User: The target is a galectin from Neoheterodontei.

Target sequence: MVRRIKQPPVPFVHFMDTESIQVITIKGRAPHGASRFSVYLQRGADAEPHEIAFVFDARFNFGNDHNKIVTNSKKGGAWGKEEHRHLAFPFYHDQDFKIKITVDDDSFKMKVNGQTFLEYEQKLSMKSINCIRIQNDILIHEVKLM

Starting minibinder sequence: SQRERDKRLLARLQSQLDSAKKKAQQTKRLRLAVFTSAAEAAGVNIPPSSTDISSFPAEAREDLADYDSRAQQLKQQIASLQEKIAEVKRRLQ

Predicted complex (target, then binder):
């Protein structure tokens, strides 16, 4: 069945069965002055997890980054190589957006506002993750798990 | 050897094909459940293949569109895997 969570607080931490979930949709907004927001597909609910299959970090202004997308994974407590820093930044302050993440066997495929945006190659088994975490400067209108 | 690499590739591709087919069947089953519930809520009796669902609740229409999009993605993935499998099988003849 479709699981729909409306206007949850942030940080959003939700356990999910990766065998049954194929698509994650996030409708949200980065409020005025937002520095960054991030989405994690990880093992367990910890803020400092040991295993992250996929992190998506949208940086309006964070450290020395301005309008950068950063994706990565964490295996055995060690971060991998950052990817996707070259992509055009698709988010605007105070504008609603829709992120759709399709969870396949070997990749995560992301659309933003209905348009294909990135694909991230799986470095960890999808069976090792059971939690989505969404944090930082984001107002969440809805998280849908299908 | 190249032949052993191809045999391992074939096994991996077949596993991926099986997984995609299972996901496609799950998507079809879940779509039907959403359609049936939405038709009941709208007080209509129309076949699941119907394209005119304007009478359905907005959330149901959105979910059906998402399942249709996913089904199309899986259809394309299955076709691609079948083509790759056929190629590897030809190399192993």
């Amino acid at each position: 069945m479709v699981r729909r969570i409306k206007q949850p607080p942030v940080p959003f931490v939700h356990f999910m069965d990766t065998e049954s979930i194929q698509v994650i949709t996030i409708k949200g907004r980065a409020p005025h002055g937002a520095s960054r927001f991030s989405v994690y597909l990880q093992r367990g609910a910890d803020a400092e997890p040991h295993e992250i299959a996929f992190v998506f970090d949208a940086r309006f202004n964070f450290g020395n980054d301005h309008n950068k997308i950063v994706t990565n994974s964490k295996k055995g407590g060690a971060w991998g190589k950052e990817e996707h820093r070259h992509l055009a930044f698709p988010f605007y302050h105070d504008q609603d957006f829709k992120i759709k993440i399709t969870v396949d066997d070997d990749s995560f495929k992301m659309k933003v506002n209905g348009q294909t945006f990135l694909e991230y190659e799986q470095k960890l088994s999808m069976k090792s993750i059971n939690c989505i975490r969404i944090q930082n400067d984001i107002l969440i209108h809805e998280v849908k798990l299908m | 050897s190249q032949r052993e690499r191809d045999k391992r590739l074939l096994a991996r591709l077949q596993s991926q094909l099986d997984s995609a087919k299972k996901k496609a069947q799950q998507t079809k089953r879940l779509r039907l459940a959403v359609f049936t519930s939405a038709a009941e809520a709208a007080g209509v009796n129309i076949p699941p293949s119907s394209t005119d669902i304007s009478s359905f609740p907005a959330e149901a229409r959105e979910d059906l569109a998402d399942y249709d999009s996913r089904a199309q993605q899986l259809k394309q993935q299955i076709a691609s895997l079948q083509e790759k499998i056929a190629e590897v099988k030809r190399r192993l003849q």

Advisor: All structures and outcomes here are computed rather than measured, with each verdict resting on a score for the predicted interface.

User: What does the binder substitution Leu74 to Ala, in helix 2, do?

Advisor: It is predicted to be strongly deleterious. Leu74 only grazes target Gln22, yet with alanine the binder cannot be placed reliably. So slight a contact does not explain the loss. The starting design remains the parent.

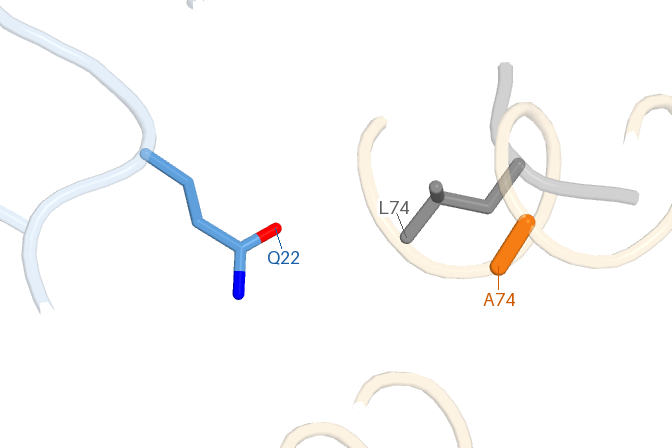
Leu74 to Ala near target Gln22, with the old side chain in gray, the new one in orange and target residues in blue. Only one of the repeated predictions is pictured each time, with dashes for its possible hydrogen bonds; only those that persist from model to model count as bonds in the text.

User: What about Arg70 to Tyr, on the same helix?

Advisor: This design is inferior by the score. Arg70 hydrogen-bonds to target Gln22, rests against Val23 and Thr102, and forms a salt bridge with Asp104. Tyrosine preserves the packing but neither polar interaction, and binder Lys23, Gln26 and Thr27 lose their hydrogen bonds to Gln22.

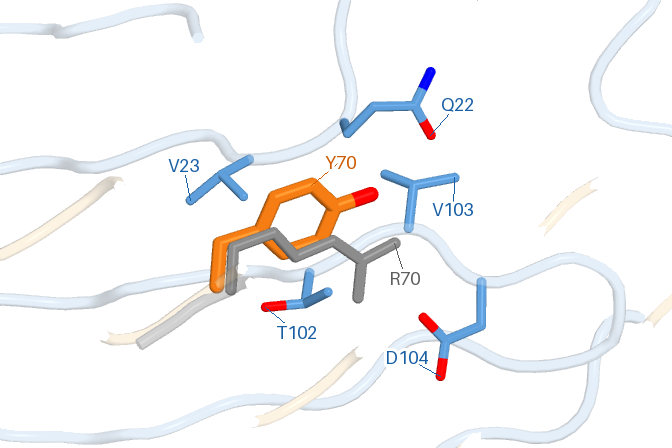
Arg70 to Tyr, with target Gln22, Val23, Thr102 and Asp104.

User: And Arg70 to Ser?

Advisor: Serine is predicted to be very harmful. It scarcely reaches target Gln22 and Val23, and binder Lys23 and Gln26 lose their hold on Gln22. Giving up the packing as well as the charge may be why it fares worse than tyrosine.

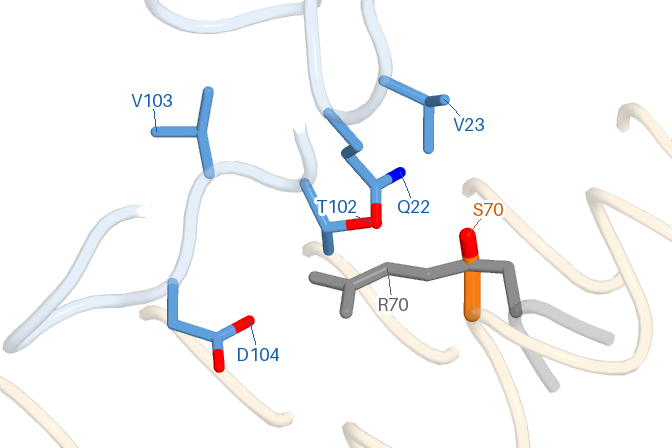
Arg70 to Ser, with target Gln22, Val23, Thr102 and Asp104.

User: How does Gln16 to Trp, in helix 1, fare?

Advisor: It is predicted to be beneficial, and this design becomes the parent. Glutamine hardly meets the target loop residues Asp105 and Asp106, whereas tryptophan lies against both. Its broad ring probably adds useful contact surface, although binder Arg70 stops packing against target Thr102.

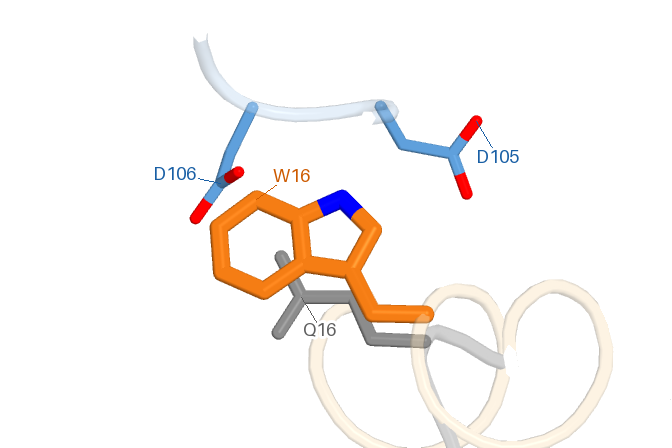
Gln16 to Trp beside target Asp105 and Asp106.

User: What happens with Glu62 to His, in helix 2?

Advisor: The design is far inferior to the parent by the score. Glu62 forms salt bridges with Arg4, Lys27 and Lys144 on the target's strands, while histidine holds no consistent contact. This basic patch appears to need a negative partner, even with target Glu142 nearby.

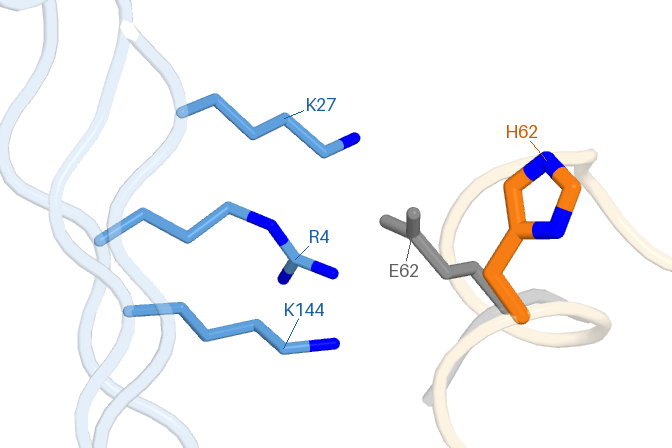
Glu62 to His, with target Arg4, Lys27 and Lys144.

User: And its neighbour, Asp63 to Glu?

Advisor: A strongly deleterious effect is predicted. Asp63 sits against target Val2 and Met146 and pairs with Arg4 and Lys144. Glutamate retains only Val2 and Arg4, and binder Gln26 loses its hydrogen bond to the backbone of target Ser20. Since the charge is unchanged, the extra length likely spoils the fit.

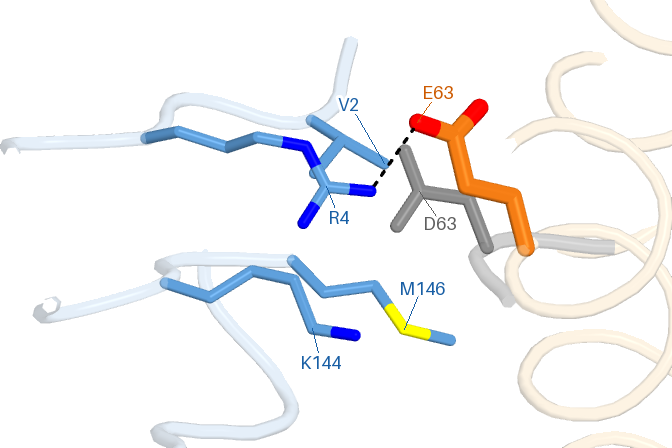
Asp63 to Glu, with target Val2, Arg4, Lys144 and Met146.

User: What does Trp16 to His do?

Advisor: It is predicted to be neutral, so the parent keeps tryptophan. Histidine also lies against target Asp105 and Asp106, suggesting that a smaller ring suffices. Elsewhere, binder Arg12, Arg70 and Gln77 gain contacts with target Asp106, Val23 and Asp104, respectively, without net benefit.

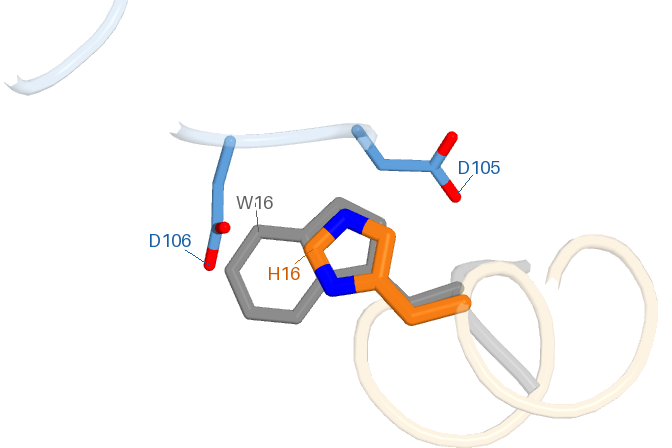
Trp16 to His beside target Asp105 and Asp106.

User: How about Arg70 to Gln?

Advisor: That substitution is predicted to be severely harmful. In this parent, arginine hydrogen-bonds to target Gln22 and pairs with Asp104. Glutamine is shorter and uncharged, which may matter, but the modelled complex is too uncertain to assign it contacts.

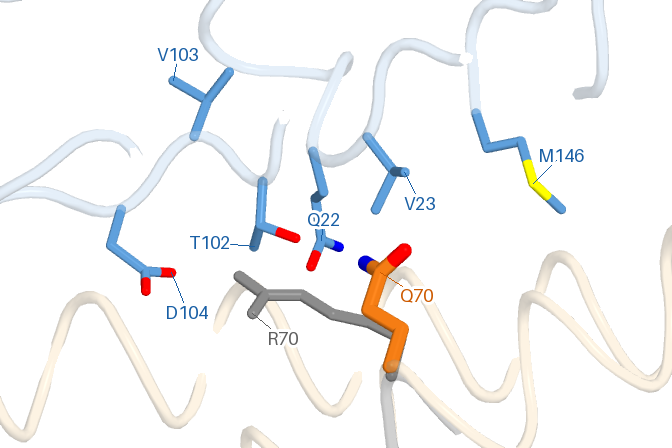
Arg70 to Gln, overlaid on the parent's pose, with target Gln22, Val23, Thr102 and Asp104.

User: What comes of Glu59 to Gln, in helix 2?

Advisor: By the score, it is much inferior. Glu59 forms salt bridges with target Arg4 and Lys6. Glutamine still touches Arg4 and hydrogen-bonds to it, but the bridges vanish, as does the one from binder Glu62 to target Lys144. With the shape nearly unchanged, the missing charge is the likely cause.

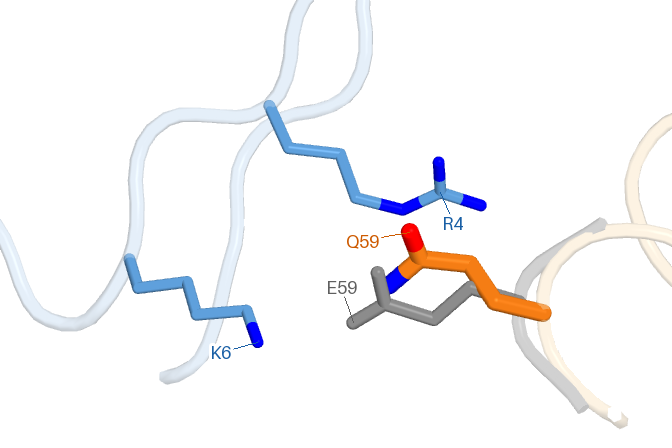
Glu59 to Gln, with target Arg4 and Lys6.

User: And Tyr67 to Glu, further along that helix?

Advisor: It is predicted to be highly deleterious. Tyrosine covers target Val2 and Met146, while glutamate merely brushes Val23. The binder shifts: its Leu30 meets target Met146 and its Glu59 reaches Lys27 and Lys144, but its Trp16, Lys23 and Gln26 lose contacts. A carboxylate probably suits this hydrophobic patch poorly.

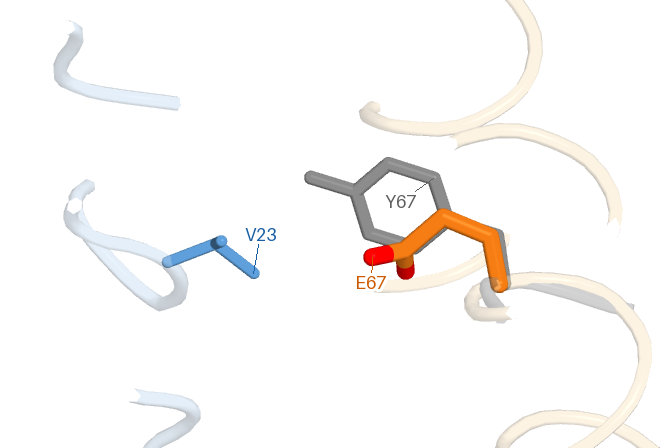
Tyr67 to Glu near target Val23, with the parent overlaid on the new pose.

User: What about Trp16 to Ala?

Advisor: Alanine is predicted to be very harmful. It barely reaches target Asp105 and leaves Asp106 behind, and renewed packing of binder Arg70 against target Val23 and Thr102 does not compensate. Together with glutamine and histidine, this suggests that the loop favors a ring here.

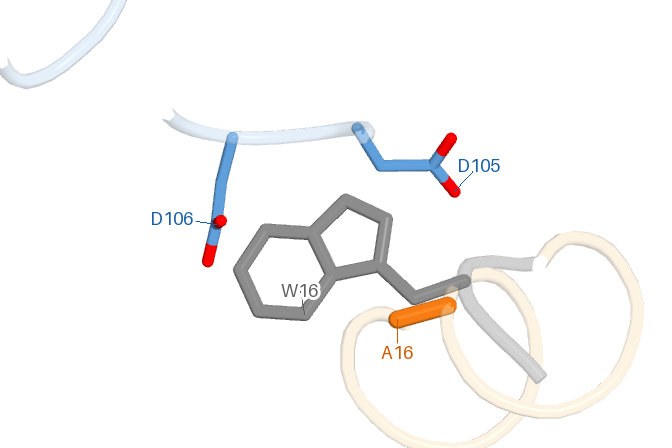
Trp16 to Ala beside target Asp105 and Asp106.

User: How does Gln77 to Arg, in helix 2, fare?

Advisor: This design is superior by the score and becomes the parent, carrying Trp16 with it. Glutamine only skims target Asp104. Arginine leans on it and forms salt bridges with Asp104 and Asp106, which apparently outweigh the like charge of nearby target Lys109. Binder Arg70 also regains its packing against target Thr102.

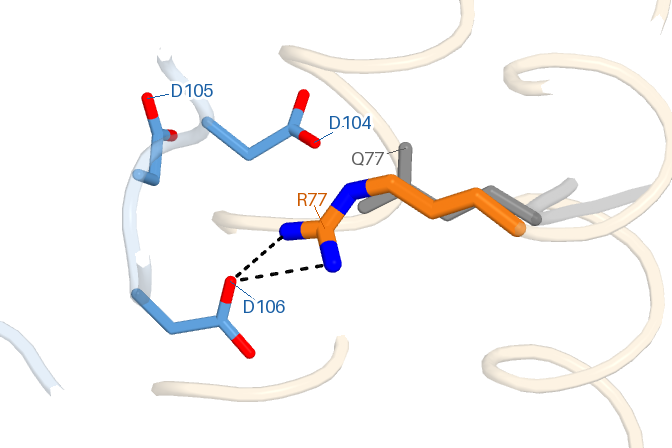
Gln77 to Arg, with target Asp104, Asp105 and Asp106.

User: What does Arg70 to Val do in this parent?

Advisor: It is predicted to be deleterious. Valine makes only glancing contact with target Gln22 and Val23 and cannot pair with Asp104. Binder Gln73 gains a hydrogen bond to target Thr102, but binder Lys23 and Gln26 lose theirs to Gln22, and Lys23 also releases target Val103. Arg70 seems to support this polar network.

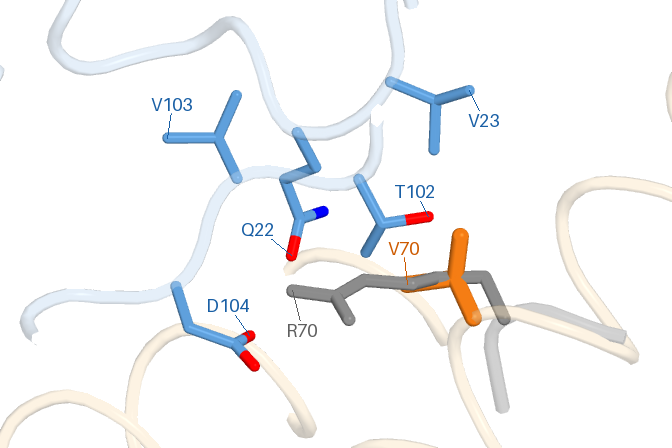
Arg70 to Val, with target Gln22, Val23, Thr102 and Asp104.

User: And Trp16 to His, now with Arg77 present?

Advisor: The substitution is again predicted to be harmless, with no gain. Either ring rests against target Asp105 and Asp106, and tryptophan stays.

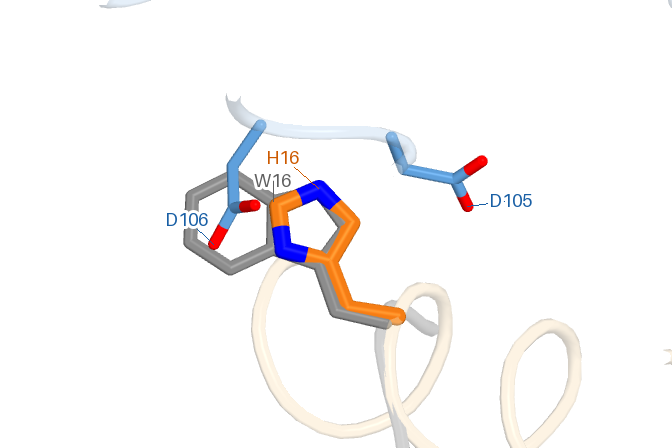
Trp16 to His, with target Asp105 and Asp106.

User: What happens with Tyr67 to Met?

Advisor: The design is about level with the parent by the score, so tyrosine is retained. Methionine keeps contact with target Met146 but not Val2, while binder Leu30 settles against target Met1 and Val2. Binder Glu62 loses its bridge to target Lys144. Given the glutamate result, hydrophobic character seems more important here than a ring.

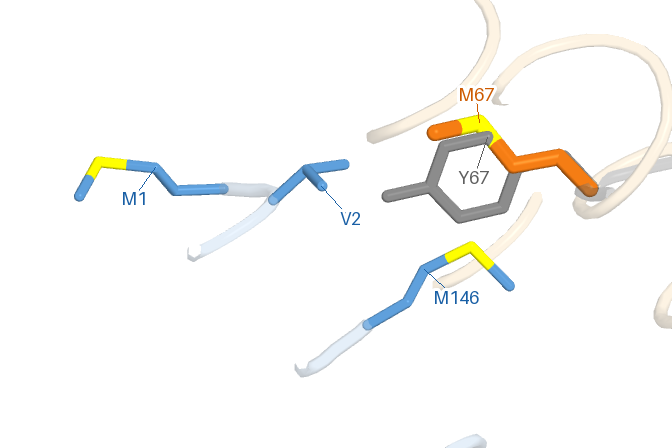
Tyr67 to Met, with target Met1, Val2 and Met146.

User: How about Lys23 to Tyr, in helix 1?

Advisor: A neutral effect is predicted, and lysine stays. Both residues lie against target Gln22 and share a backbone hydrogen bond with it. Tyrosine drops the bond to the backbone of target Val103 and replaces the Asp105 salt bridge with a hydrogen bond, so positive charge appears dispensable here.

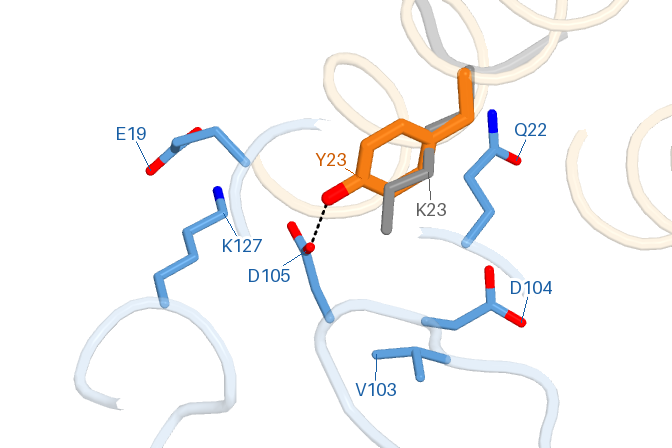
Lys23 to Tyr, with target Gln22, Val103, Asp104 and Asp105.

User: Which design ranks highest overall?

Advisor: The one combining Gln16 to Trp and Gln77 to Arg. It is far superior to the start by the score, and its interface is confidently predicted.

Its sequence: SQRERDKRLLARLQSWLDSAKKKAQQTKRLRLAVFTSAAEAAGVNIPPSSTDISSFPAEAREDLADYDSRAQQLKQRIASLQEKIAEVKRRLQ

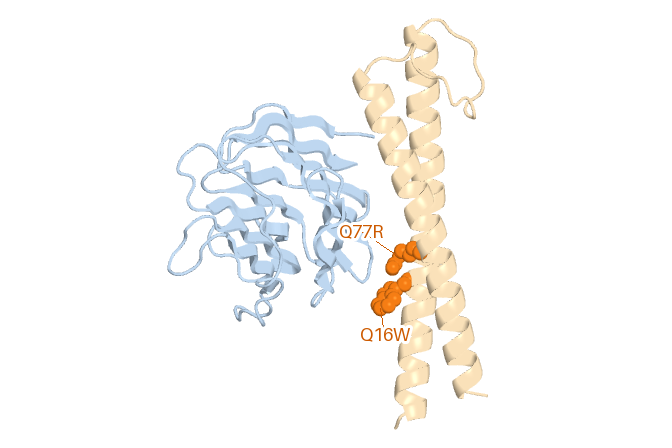
The whole final complex, with the target in pale blue, the binder in pale orange and side chains that differ from the start as orange spheres.

User: What does this target want from a binder?

Advisor: The predictions favor a helix 2 that matches the target's charges. Binder Glu59, Glu62, Asp63 and the unvaried Asp66 face the basic patch around target Arg4 and Lys144, while binder Arg70 and Arg77 meet the acidic region around Asp104. Between them, position 67 does well with tyrosine or methionine against target Met146.

On helix 1, they favor tryptophan or histidine at 16, against target Asp105 and Asp106, and accept lysine or tyrosine at 23. Binder Ser19 hydrogen-bonds to target Asp105, and binder Gln26 and Thr27 to Gln22, though no substitution tests them.

The predictions argue against removing the charge at 59 or 62, lengthening Asp63, placing an acid at 67, replacing Arg70, or trimming position 16 or 74 to alanine.